Side-chain recognition at a SecDF head subdomain

The target was a protein from Alcanivoracaceae that contains a SecDF P1 head subdomain. Its sequence was: MRILKCLPMLLLSTTVQAETLRLNVENAEQSRSPDTARDVIDVKLDPKSRKALADFTRTRVGRQIHLFVDGHLLTSPTLQSVIDTGSLRLSAGEEGFGGKTAGEVAKTLNKGGPLTLTDER

The starting design was a 93-residue minibinder: EIKDGNFVIYIRRISKNTITARIMEGNNLRAFLKFVKVDGRYHLREPTDEEIRKQGKGELLKIDYENVIIPVIETEEDVKRFAKHVMDRLKEQ

The site on the target combined strands bearing the charged Glu29, Asp42 and Arg89 with a loop running from Ser76 to Thr85, where Pro77 and Ile83 offered nonpolar surface. The binder approached it with strands, a long loop and its second helix. Each design was made from the best one so far, called the baseline, and compared with it. All structures and binding effects described here were computed, and would need confirming by experiment.

The first design paired Ile69→Leu with Glu92→Lys and was predicted to be a far better binder than the start. In the binder's loop, Ile69 had rested against target Leu67, Pro77, Ile83, Leu88 and Leu90. Leucine kept Pro77 and Ile83, shifted toward Ile65 and Leu79, and formed backbone hydrogen bonds with target Thr78 and Gln80. Binder Asn67 also gained bonds to the target loop. Lys92, on the helix, only grazed target Arg58, so a reseated loop seemed the likelier cause, though neither substitution was tested alone. Both were carried forward.

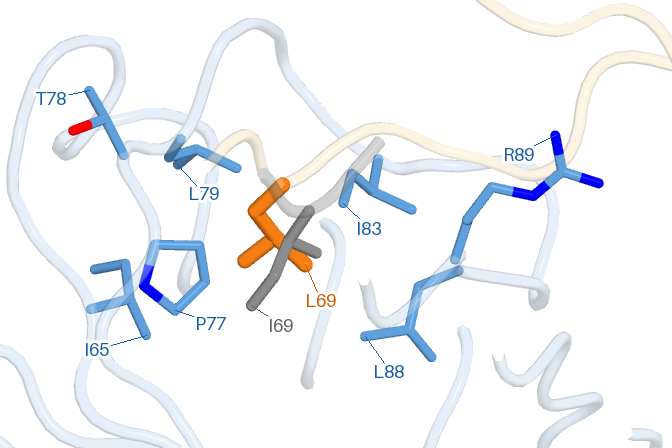
Ile69→Leu, with the old side chain gray, the new one orange and target residues, including Ile65, Pro77, Leu79 and Ile83, blue. In every panel, a dashed line is a polar contact in that particular model; the text goes by what most predictions agree on, which may be fewer bonds.

Following Val68→Pro in the same loop, the binder was expected to bind more weakly. Valine had lain against target Gln80, whereas proline met Thr75, Pro77 and Ser91. Farther away, binder Arg41 lost its salt bridge to target Glu29. Proline restricts the backbone and may have shifted the binder's whole footing. Valine stayed.

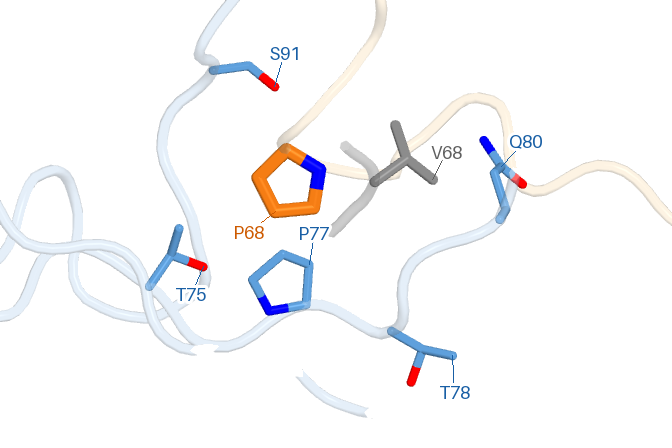
Val68→Pro beside target Thr75, Pro77, Gln80 and Ser91.

With His43→Glu, predicted binding went down. On the binder's fifth strand, histidine had both leaned on target Arg89 and hydrogen-bonded to it. Glutamate made a salt bridge to that arginine and a hydrogen bond to target Ser33, but the packing disappeared, as did the salt bridge from binder Glu66 to target Arg38. The new charge pair apparently did not repay these losses, and the baseline stood.

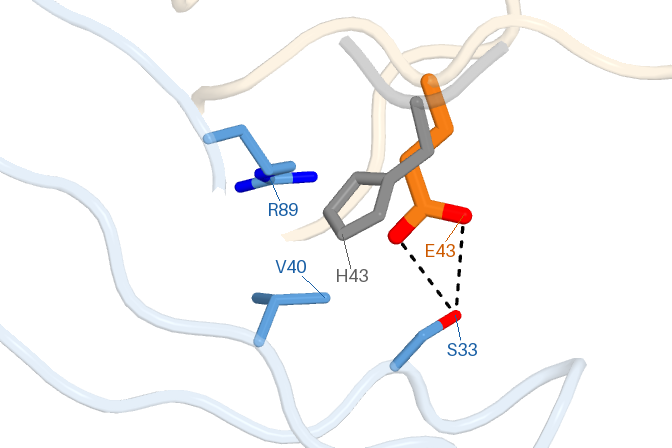
His43→Glu with target Ser33, Val40 and Arg89.

The variant combining His43→Phe and Ile70→Leu was modelled as about as good a binder as the baseline. Phenylalanine gave up the hydrogen bond to target Arg89 but spread over Arg32, Ser33, Pro34 and Arg89. In the binder's loop, Leu70 preserved a backbone bond to target Arg89 while losing isoleucine's contact with Gln80. The substitutions could have been individually neutral or could have cancelled, and the pair was not adopted.

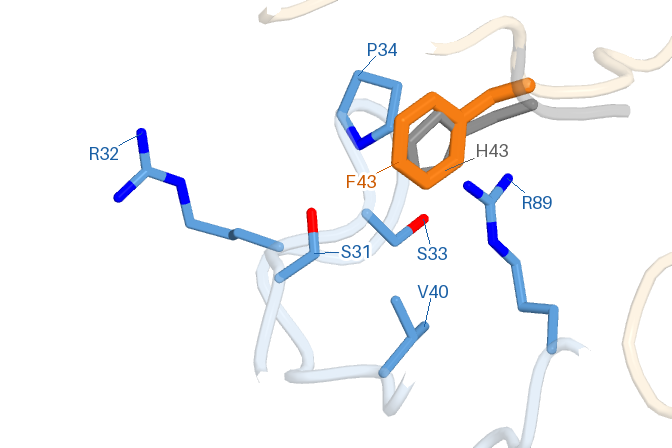
His43→Phe near target Arg32, Ser33, Pro34 and Arg89.

After Leu69→Val and Arg89→Tyr, the binder was predicted to bind far more weakly. Leu69 had sat among the target's nonpolar residues, and the binder's own Arg89, on the helix, had touched target Val61 and hydrogen-bonded to Gln80. The variant could not be placed reliably on the target, so its contacts could not show which substitution was responsible. The baseline was unchanged.

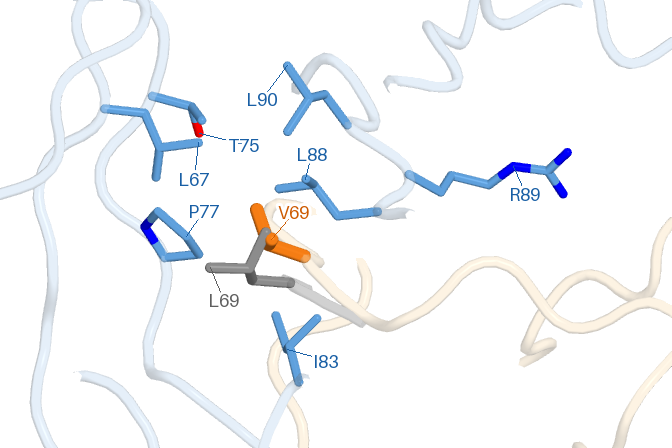
Leu69→Val among target Leu67, Pro77, Ile83, Leu88 and Leu90.

For Tyr42→Ala, computed binding fell. This binder strand residue bonded to target Arg89 through its backbone, and alanine did the same, so the contacts did not explain the loss. The ring may have supported the binder's own fold. Tyrosine was retained.

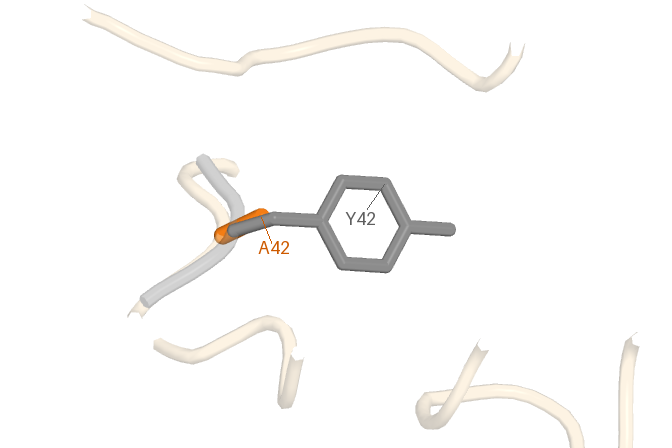
Tyr42→Ala, with no target residue near enough to be drawn.

Arg89→Tyr alone gave a better predicted binder than the baseline. Tyrosine stayed against target Val61 and gave up arginine's hydrogen bonds to Gln80, while binder Ile63 gained contact with target Gln80 and binder His85 with target Asp84. An aromatic ring may suit the nonpolar valine better than a flexible, charged chain does. Tyr89 joined the baseline, and the result pointed to Leu69→Val as the likely liability in the earlier pair.

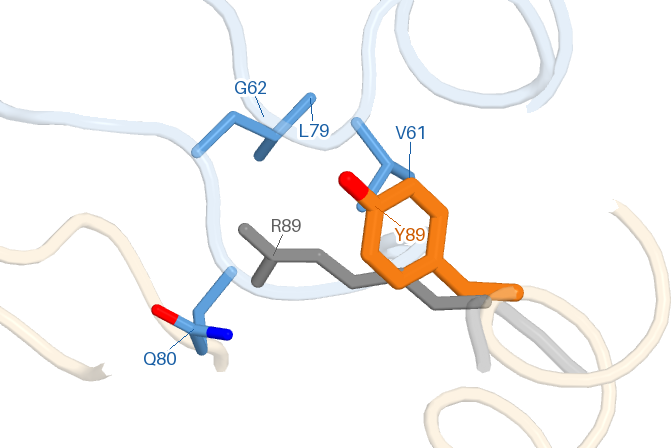
Binder Arg89→Tyr beside target Val61, Gly62, Leu79 and Gln80.

Following Leu69→Phe, modelled binding was much weaker. Leucine had fitted among target Ile65, Pro77, Leu79 and Ile83, but no trustworthy arrangement emerged for phenylalanine. Both are hydrophobic, so the ring's bulk or rigid shape was the probable obstacle. Leucine remained.

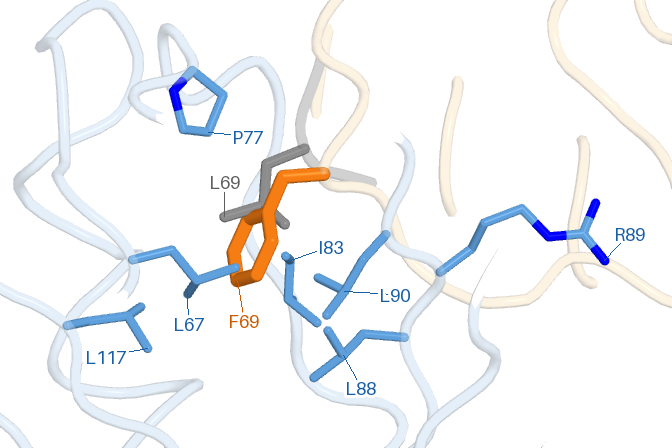
Leu69→Phe with target Leu67, Pro77, Ile83, Leu88 and Leu90.

With His43→Phe on its own, predicted binding went up. Histidine had engaged only target Arg89, whereas phenylalanine also covered Arg32, Ser33 and Pro34. Aromatic rings pack well against proline and arginine, and the broader contact plausibly outweighed the lost hydrogen bond. Phe43 was carried forward. Ile70→Leu may therefore have masked this benefit earlier, although the baseline had since changed.

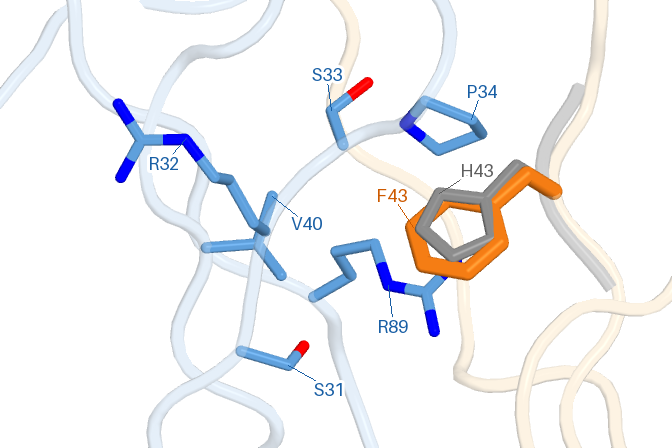
His43→Phe alongside target Ser31 through Pro34, Val40 and Arg89.

The design with Pro71→Tyr and His85→Met was computed to be a far worse binder than the baseline. Pro71 in the binder's loop had rested on target Ile83, and His85 on the helix had touched target Val82 and hydrogen-bonded to Asp84. No dependable complex was obtained. Lost loop rigidity, added bulk or the missing polar bond could each have contributed, and both substitutions were dropped.

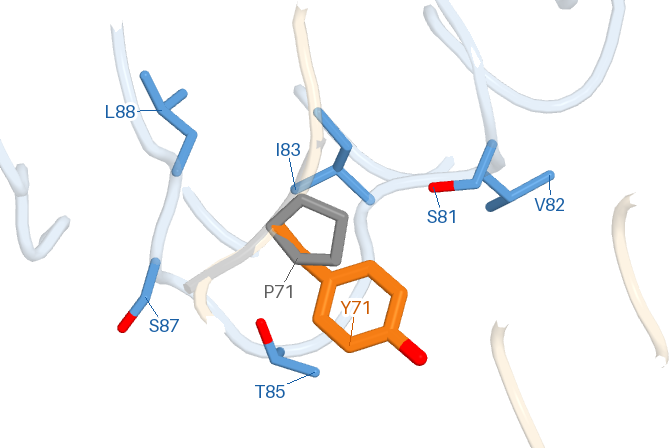
Pro71→Tyr near target Ser81, Val82, Ile83 and Thr85.

After Leu69→Lys, the binder was expected to hold the target far more weakly. In this baseline, leucine touched target Leu67 and Leu88 as well as Ile65, Pro77, Leu79 and Ile83. The variant's position was uncertain, but burying a charged amine among such residues would presumably be costly. Leucine was kept.

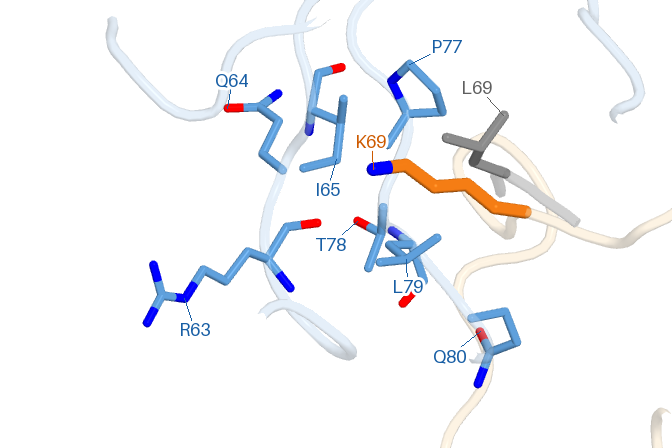
Leu69→Lys, laid onto the earlier design's pose, with target Ile65, Pro77, Leu79 and Gln80.

For Ile63→Tyr together with Asn67→Tyr, predicted binding dropped steeply. Both lay in the binder's loop. Tyr63 still met target Gln80, but Tyr67 only brushed Pro77, Ser91 and Ala92, without asparagine's hydrogen bonds to the backbone of Ser76 and Thr78. Binder Leu69 also lost its backbone bonds to the target. This loosening suggested position 67 as the cause without isolating it, and neither change was kept.

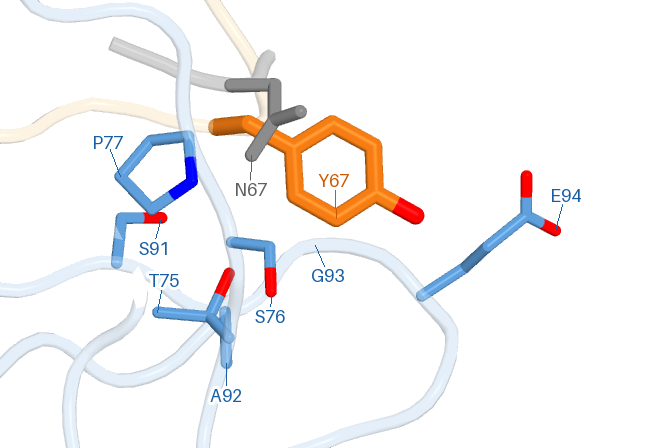
Asn67→Tyr beside target Ser76, Pro77, Ser91 and Ala92.

The variant bearing Ile63→Asn and Val72→Ile was a much poorer predicted binder than the baseline. In the binder's loop, Ile63 had touched target Gln80, and Val72 had nestled against Asp42, Ser87, Leu88 and Arg89. With no reliable placement for the variant, crowding at position 72 could not be distinguished from lost packing at 63. The baseline stood.

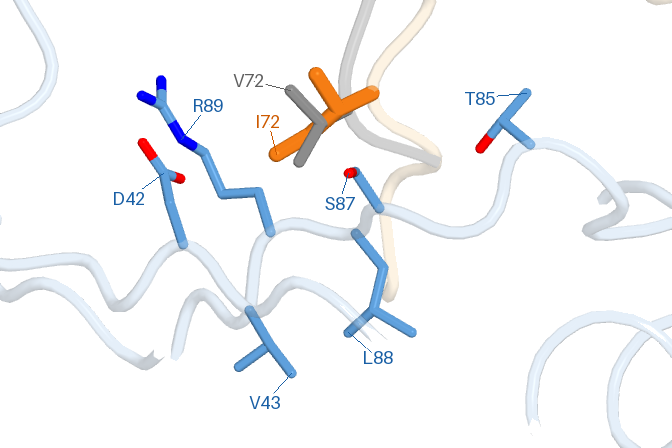
Val72→Ile among target Asp42, Ser87, Leu88 and Arg89.

Following Phe43→His and Ile70→Leu, computed binding was far weaker. The pair removed the phenyl ring that had covered target Arg32 through Pro34 and the isoleucine that had touched target Gln80. The new contacts were uncertain, but the result agreed with the earlier signs favoring Phe43 and Ile70, both of which stayed.

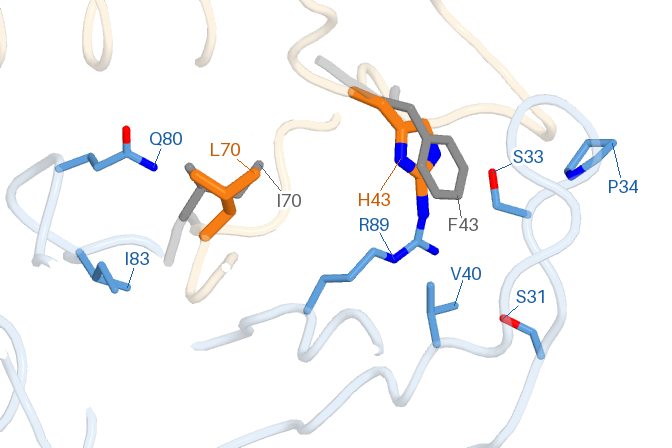
Phe43→His and Ile70→Leu with target Ser33, Pro34, Gln80, Ile83 and Arg89.

With Arg41→Tyr, predicted binding went down sharply. From the binder's fifth strand, arginine had formed salt bridges with target Glu29 and Asp42, whereas tyrosine made only glancing contact with target Asp42 and Arg89. A neutral ring cannot balance those acidic groups, which probably accounted for the loss. Arginine was retained.

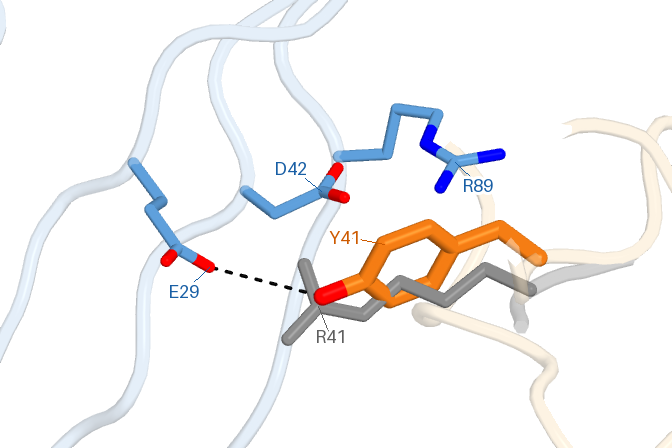
Arg41→Tyr near target Glu29, Asp42 and Arg89.

The Tyr89→Val variant was modelled as a worse binder than the baseline. Valine still reached target Val61, but binder Phe82 parted from target Ser81, and binder Asn67 lost contacts with target Ser76 and Pro77. The smaller side chain may have let the helix and loop settle differently. Tyrosine remained.

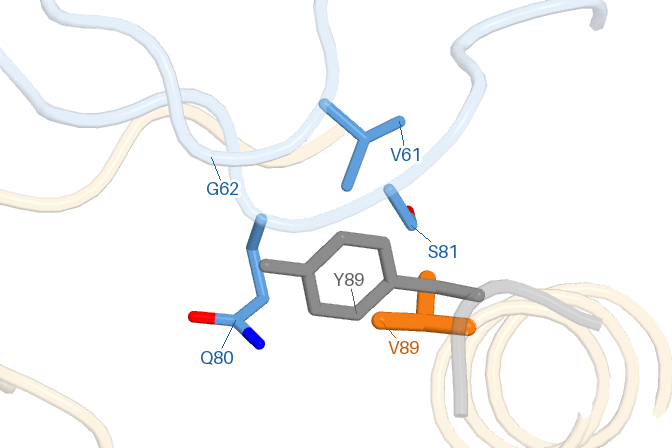
Tyr89→Val beside target Val61, Gly62, Gln80 and Ser81.

After Phe43→Ala, the binder was predicted to bind much more weakly. No well-defined complex resulted, but a methyl group could hardly span target Arg32, Ser33, Pro34 and Arg89 as the ring had. This supported the inference that position 43 depended on broad packing, and phenylalanine was kept.

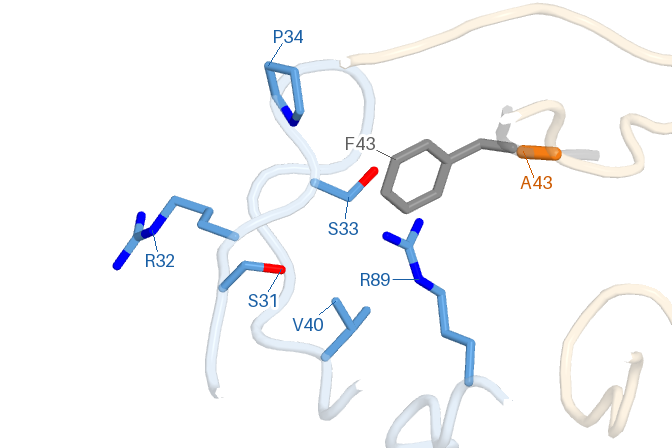
Phe43→Ala with target Arg32, Ser33, Pro34 and Arg89.

For Ile70→Asp, computed binding fell by a large margin. Aspartate held the backbone bond to target Arg89 but lost the packing against Gln80. Binder Arg41 also lost its salt bridge to target Glu29 and came close to the like charge of target Arg89. A short, charged side chain here seemed to disturb the interface well beyond the loop, and it was not adopted.

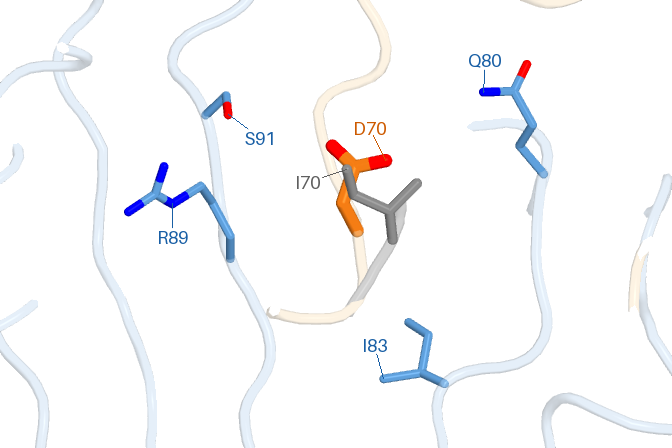
Ile70→Asp near target Gln80, Ile83, Arg89 and Ser91.

The best design overall carried His43→Phe, Ile69→Leu, Arg89→Tyr and Glu92→Lys. It was predicted to bind far better than the start, and its interface was modelled with confidence. Its sequence was: EIKDGNFVIYIRRISKNTITARIMEGNNLRAFLKFVKVDGRYFLREPTDEEIRKQGKGELLKIDYENVLIPVIETEEDVKRFAKHVMDYLKKQ

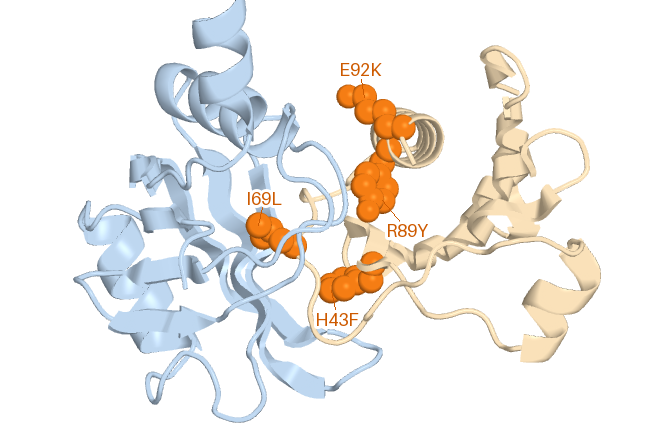
The whole final complex, with the target pale blue, the binder pale orange and the side chains that differ from the start as orange spheres.

Against this target, the predictions favored a binder loop held by backbone hydrogen bonds to target Thr78, Gln80 and Arg89, with leucine at position 69 filling the nonpolar patch around target Pro77 and Ile83. Valine at 68 and isoleucine at 70 were preferred beside it. Binder Ile63, Asn67, Pro71, Val72 and His85 also seemed worth preserving, though they were changed only in pairs. On the fifth strand, the predictions favored a positive arginine at 41 facing target Glu29 and Asp42, tyrosine over alanine at 42, and phenylalanine at 43 against target Pro34 and Arg89. On the helix, they favored tyrosine at 89 against target Val61, while the value of Lys92 remained unresolved.

The predictions weighed against charge or aromatic bulk at binder position 69, and probably against the smaller valine there too. They also disfavored proline at 68, acidic side chains at 43 and 70, small side chains at 43 and 89, and a neutral ring in place of the charge at 41.